# Substitutions in a nanobody designed against an algal ferroxidase

The target was a ferroxidase from core chlorophytes.

Target sequence: MPALRAPHHLKFKRGFSEDLRVVSSSLTENDYHHVADATMEVMAEKLEAYVEESDVDGGDVEYSQGVLTVKLGPKGTFVVNKQTPNRQIWLSSPVSGPFRFDYEGGRWRYSRDHRDLLLLLQEEIGGLVGRPLQLE

Starting nanobody, numbered sequentially along the chain: QVQLQESGGGLVQAGGSLRLSCAASGRTDSIFMYAWFRQTPGKEREFVAAIDWSDDATLYADSVKGRLTISRGNAKNTVSLQMNVLKPDDTAVYYCAAYVFLRGKRKSYWGQGTQVTVSS

All structures and binding effects described here were computed, and none was measured.

## 1. Binder positions 59 and 101

The first mutant changed leucine 59 to isoleucine in CDR2 and phenylalanine 101 to tyrosine in CDR3. Leu59 had rested on target Trp90, and Phe101 on target Arg112 and Asp113. Predicted binding improved, and both substitutions were carried forward.

Ile59 additionally reached target Gln83, while Tyr101 kept its packing and hydrogen-bonded to Asp113, as its added hydroxyl allows. Either change could have supplied the gain.

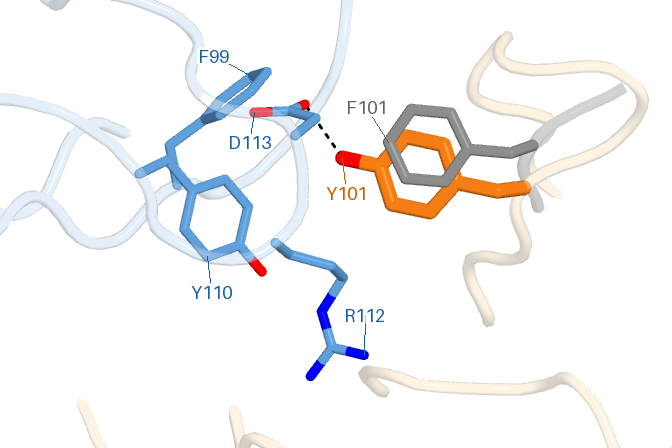
Phenylalanine 101 (gray) to tyrosine (orange), with target Phe99, Tyr110, Arg112 and Asp113 in blue. Here and below, any dashes link polar atoms that lie close in one sampled model; only those that persist from model to model count as bonds in the text.

## 2. Binder position 33

Methionine 33 to glutamate altered a CDR1 residue lying against target Pro98. In silico, this looked like a large downgrade.

No reliable pose emerged. A carboxylate is costly to strip of water, and proline's nonpolar ring probably offered no compensation.

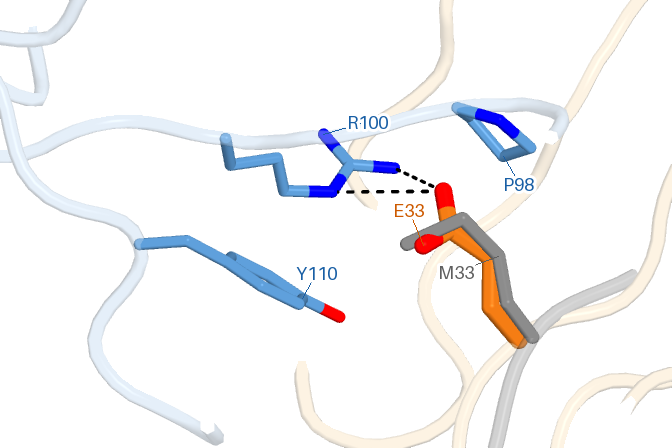
Methionine 33 to glutamate, near target Pro98, Arg100 and Tyr110.

## 3. Binder position 50

Alanine 50 to isoleucine enlarged a CDR2 side chain that also touched target Pro98. Modelled binding improved, and this mutant became the best design so far.

Ile50 contacted both Pro98 and Trp90, probably filling nonpolar space that alanine left empty. Elsewhere, binder Met33 reached target Arg100, binder Phe47 reached target Val79, and binder Arg106 formed a salt bridge with target Asp113. Binder Asp52 lost its bridge to target Arg112, and binder Glu44 its contact with target Gly76.

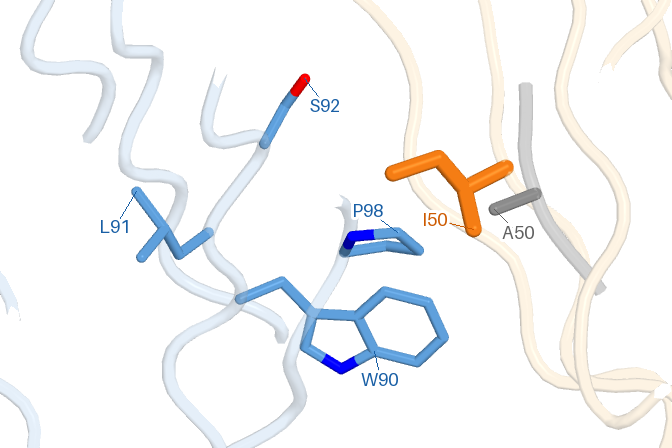
Alanine 50 to isoleucine, near target Trp90, Leu91, Ser92 and Pro98.

## 4. Binder position 32

Phenylalanine 32 to arginine replaced a CDR1 ring that lay against target Arg112. The prediction was a severe regression from the best design so far.

The complex could not be modelled with confidence. Aromatic rings pair well with arginine, whereas a second positive charge may have repelled it.

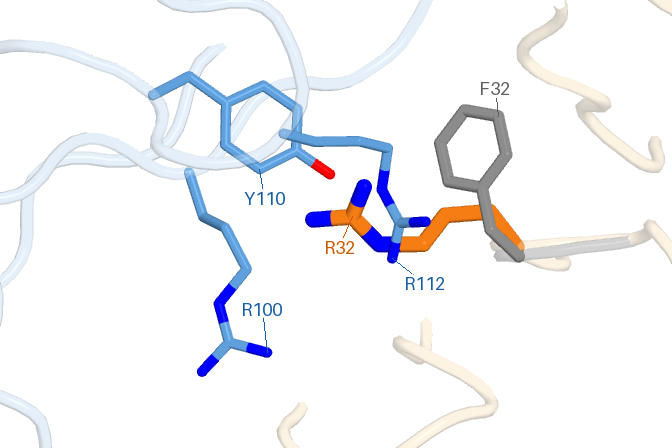
Phenylalanine 32 to arginine, overlaid on the earlier pose near target Arg100, Tyr110 and Arg112.

## 5. Binder positions 55 and 101

This mutant combined aspartate 55 to arginine in CDR2 with tyrosine 101 to arginine. Asp55 had formed a salt bridge with target Arg100, and Tyr101 had leaned on target Arg112 and Asp113. Computationally, the pair looked far worse.

No dependable pose was found. Both substitutions put positive charge beside target arginines, so either could have been responsible.

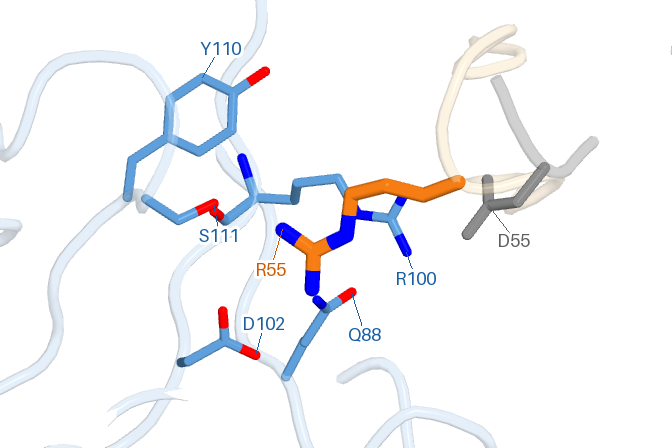
Aspartate 55 to arginine, overlaid on the earlier pose near target Gln88, Arg100 and Asp102.

## 6. Binder positions 59 and 99

Isoleucine 59 to leucine came with tyrosine 99 to tryptophan in CDR3. Ile59 had touched target Asn81, Gln83 and Trp90, and Tyr99 had covered target Gly97 and Pro98. Predicted binding deteriorated.

Both replacements kept those partners. However, binder Phe47 lost target Val79 and Ser92, and binder Tyr60 lost its backbone hydrogen bond to target Asn81. A change in side-chain shape may have unsettled this neighboring patch.

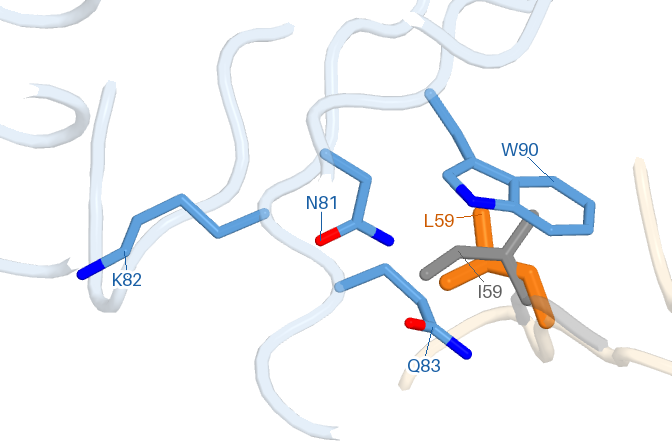
Isoleucine 59 to leucine, near target Asn81, Lys82, Gln83 and Trp90.

## 7. Binder position 57

Alanine 57 to tyrosine placed a large ring in CDR2, where a methyl group had met target Trp90. The computed result was a major step backward.

The nanobody adopted a different pose, with Tyr57 against target Asp31 and His34 and hydrogen-bonded to Asp31. The ring probably did not fit the original site.

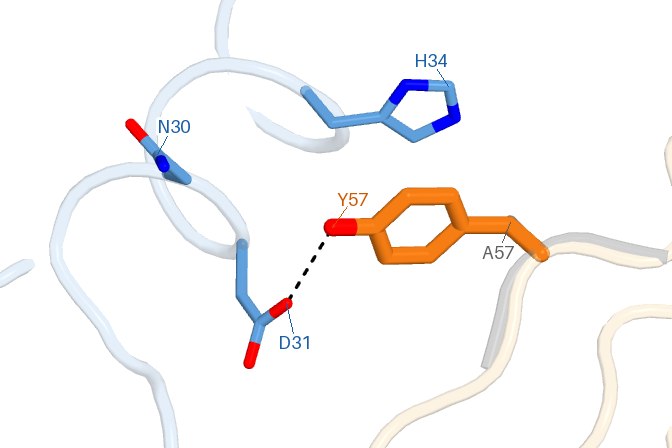
Alanine 57 to tyrosine, with the old binder overlaid on the new pose near target Asn30, Asp31 and His34.

## 8. Binder positions 59 and 106

Isoleucine 59 to leucine, beside target Asn81, Gln83 and Trp90, was paired with arginine 106 to tyrosine in CDR3. Arg106 had hydrogen-bonded to the target backbone at Ser96 and Pro98, touched Phe99 and bridged to Asp113. In silico, this was a steep downgrade.

Tyr106 contacted Ser96 and Phe99 and hydrogen-bonded to Asp113, but the backbone bonds and charge pairing were gone, a plausible cost. Leu59 kept its partners, yet binder Phe47 and Tyr60 lost the same contacts as in mutant 6, implicating the shared leucine in those losses.

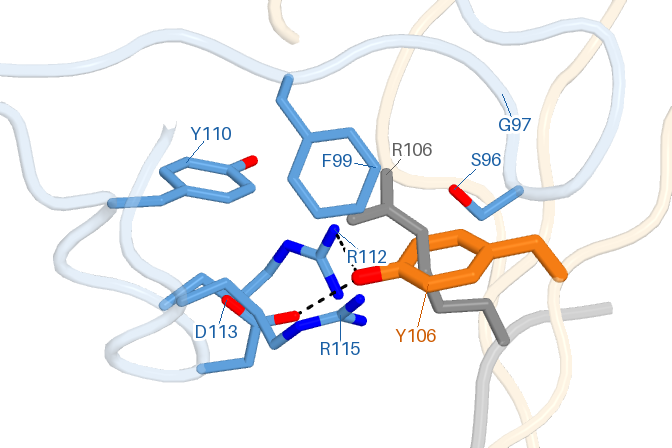
Arginine 106 to tyrosine, near target Ser96, Phe99 and Asp113.

## 9. Binder position 55

Aspartate 55 to glutamate lengthened the side chain paired with target Arg100 while keeping its charge. Modelled binding deteriorated sharply.

No trustworthy pose resulted. Charge alone appeared insufficient, perhaps because the extra methylene misplaced the carboxylate.

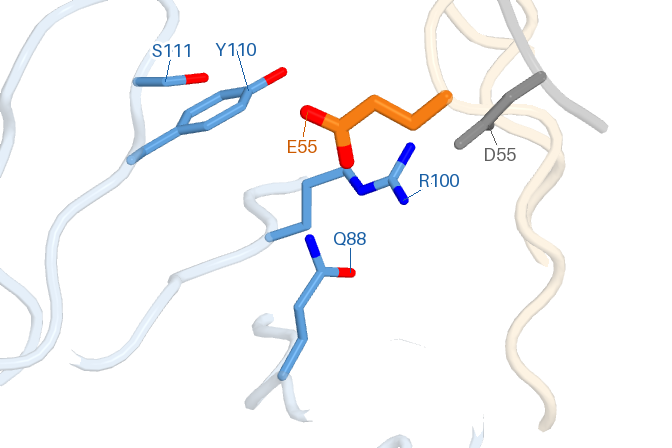
Aspartate 55 to glutamate, overlaid on the earlier pose near target Gln88, Arg100 and Tyr110.

## 10. Binder position 32

Phenylalanine 32 to leucine kept a nonpolar group facing target Arg112. The prediction fell far below the best design so far.

The binder could not be placed confidently. Leucine carries no charge, so this suggested that the flat aromatic face itself mattered.

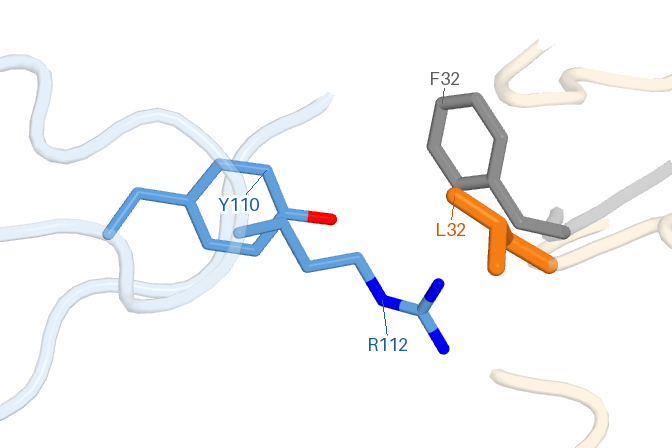
Phenylalanine 32 to leucine, near target Tyr110 and Arg112.

## 11. Binder positions 58 and 106

Threonine 58 to asparagine in CDR2 accompanied arginine 106 to isoleucine. Thr58's backbone had hydrogen-bonded to target Gln83, while Arg106 had engaged target Ser96, Pro98, Phe99 and Asp113. The computed outcome looked like a large downgrade.

The pose was uncertain. Isoleucine's side chain cannot replace arginine's polar bonds, although Asn58 may also have contributed.

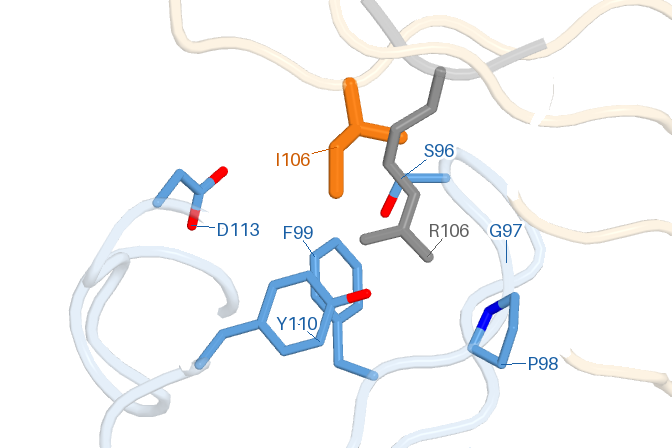
Arginine 106 to isoleucine, near target Ser96, Pro98, Phe99 and Asp113.

## 12. Binder position 32

Phenylalanine 32 to valine shrank the side chain against target Arg112. Predicted binding weakened greatly.

Val32 still touched Arg112, but binder Arg106 lost its bridge to target Asp113 while gaining contact with target Pro98. The ring may have helped position the target loop carrying Arg112 and Asp113.

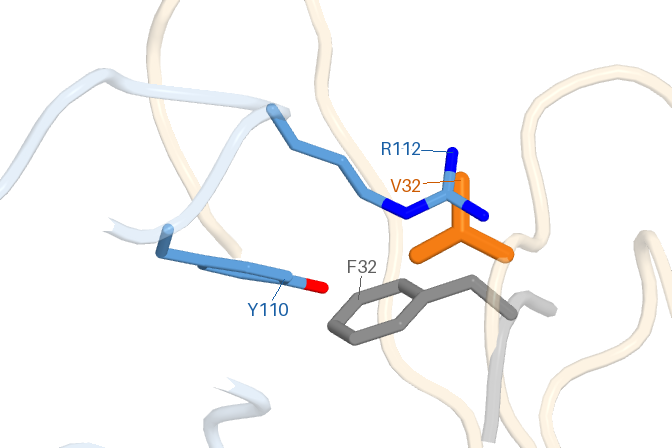
Phenylalanine 32 to valine, near target Tyr110 and Arg112.

## 13. Binder positions 99 and 101

Tyrosine 99 to leucine and tyrosine 101 to serine removed rings from target Gly97 and Pro98, and from target Arg112 and Asp113, respectively. The model indicated a severe regression.

No convincing pose formed. Lost aromatic surface was a likely cause, though the two effects could not be separated.

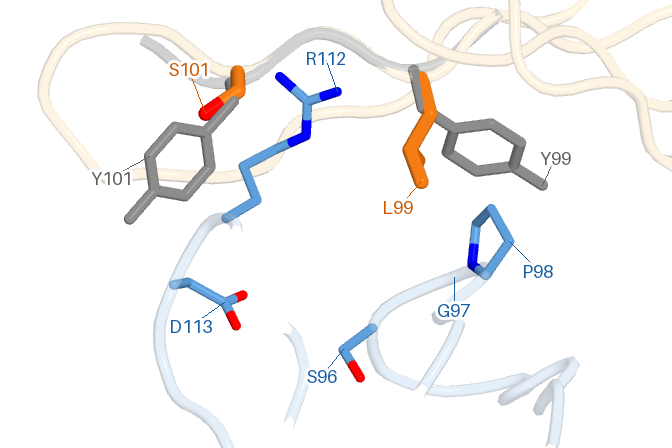
Tyrosine 99 to leucine and tyrosine 101 to serine, overlaid on the earlier pose near target Gly97, Pro98, Arg112 and Asp113.

## 14. Binder positions 52 and 99

Aspartate 52 to asparagine in CDR2 was combined with tyrosine 99 to phenylalanine. Asp52 had formed a salt bridge with target Arg100, and Tyr99 had lain over target Gly97 and Pro98. In silico, the mutant looked much worse.

Its placement was unreliable. Neutralizing Asp52 offered the readier explanation, but the missing tyrosine hydroxyl could also have mattered.

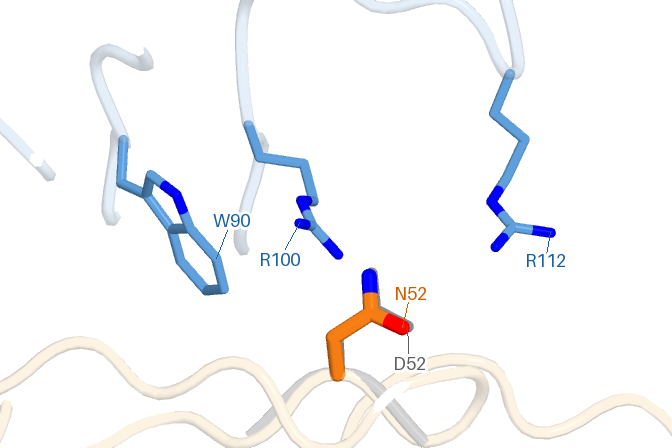
Aspartate 52 to asparagine, overlaid on the earlier pose near target Trp90, Arg100 and Arg112.

## 15. Binder positions 32 and 54

Phenylalanine 32 to isoleucine, against target Arg112, came with serine 54 to threonine, at a CDR2 position just grazing target Arg100. Modelled binding dropped steeply.

Ile32 still met Arg112, and Thr54 brushed both arginines. Binder Tyr101 and Arg106 lost their contacts with target Asp113, and Arg106 also lost its bond to target Ser96 while settling against Pro98. The resemblance to mutant 12 pointed toward the missing ring, without clearing Thr54.

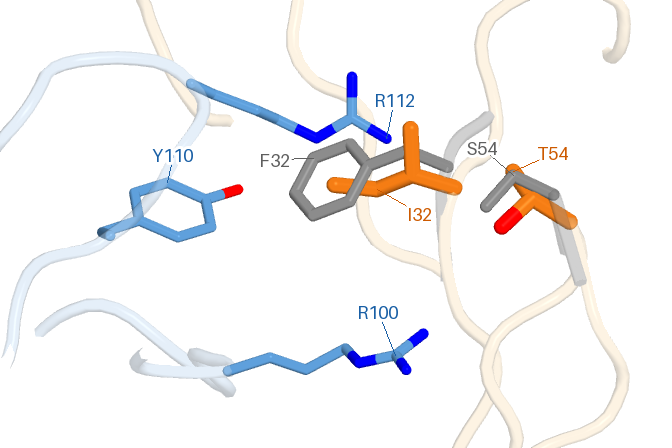
Phenylalanine 32 to isoleucine and serine 54 to threonine, near target Arg100, Tyr110 and Arg112.

## 16. Binder position 55

Aspartate 55 to asparagine kept the size of target Arg100's partner but removed its charge. This was a large predicted regression.

No credible pose was obtained. Together with the glutamate result, this suggested that both charge and length mattered.

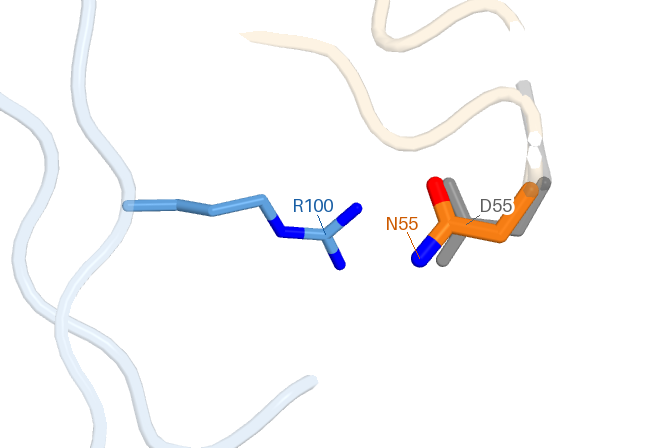
Aspartate 55 to asparagine, overlaid on the earlier pose near target Arg100.

## 17. Binder positions 59 and 106

Isoleucine 59 to tyrosine was paired with arginine 106 to serine. Ile59 had sat against target Asn81, Gln83 and Trp90, and Arg106 had reached target Ser96, Pro98, Phe99 and Asp113. Computationally, this looked like a heavy downgrade.

The model gave no firm pose. Tyrosine may have crowded its site, and serine was probably too short to reach arginine's partners.

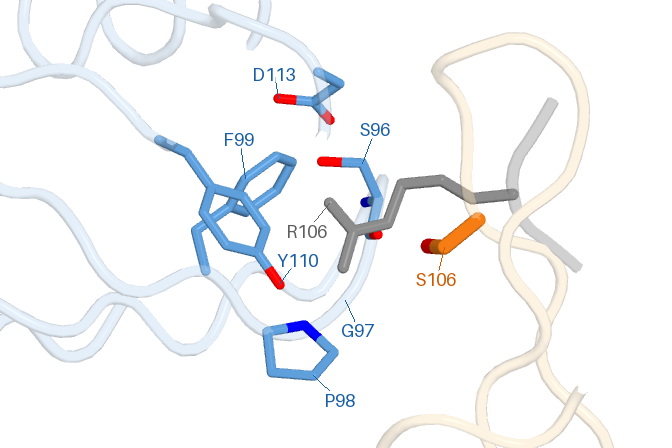
Arginine 106 to serine, overlaid on the earlier pose near target Ser96, Pro98, Phe99 and Asp113.

## What this target wants from a binder

The best design overall was mutant 3, carrying Ile50, Ile59 and Tyr101. It had a confidently modelled interface and was predicted to bind far better than the starting nanobody.

Final sequence: QVQLQESGGGLVQAGGSLRLSCAASGRTDSIFMYAWFRQTPGKEREFVAIIDWSDDATIYADSVKGRLTISRGNAKNTVSLQMNVLKPDDTAVYYCAAYVYLRGKRKSYWGQGTQVTVSS

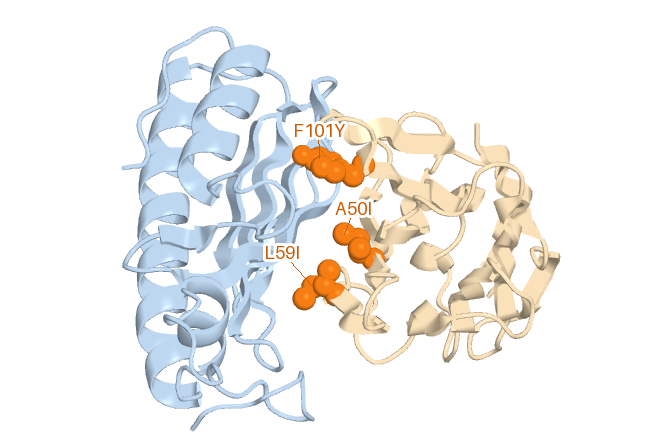
The final complex, with the target pale blue, the binder pale orange and side chains that differ from the start as orange spheres.

Around target Trp90 and Pro98, the predictions favored fitted nonpolar side chains: binder Ile50 and Met33, with a small alanine at 57. Target Arg100 was best served by short, negatively charged partners, binder Asp55 and probably Asp52. Target Arg112 favored an aromatic ring at binder position 32.

The predictions also supported binder Ile59, Tyr99 over target Gly97 and Pro98, and Tyr101 and Arg106 beside target Asp113, although these were only ever changed in pairs.

They argued against negative charge at binder position 33, bulk at 57, positive charge facing the target's arginines, and aliphatic replacements for Phe32. Even conservative substitutions at Asp55 carried a large predicted cost.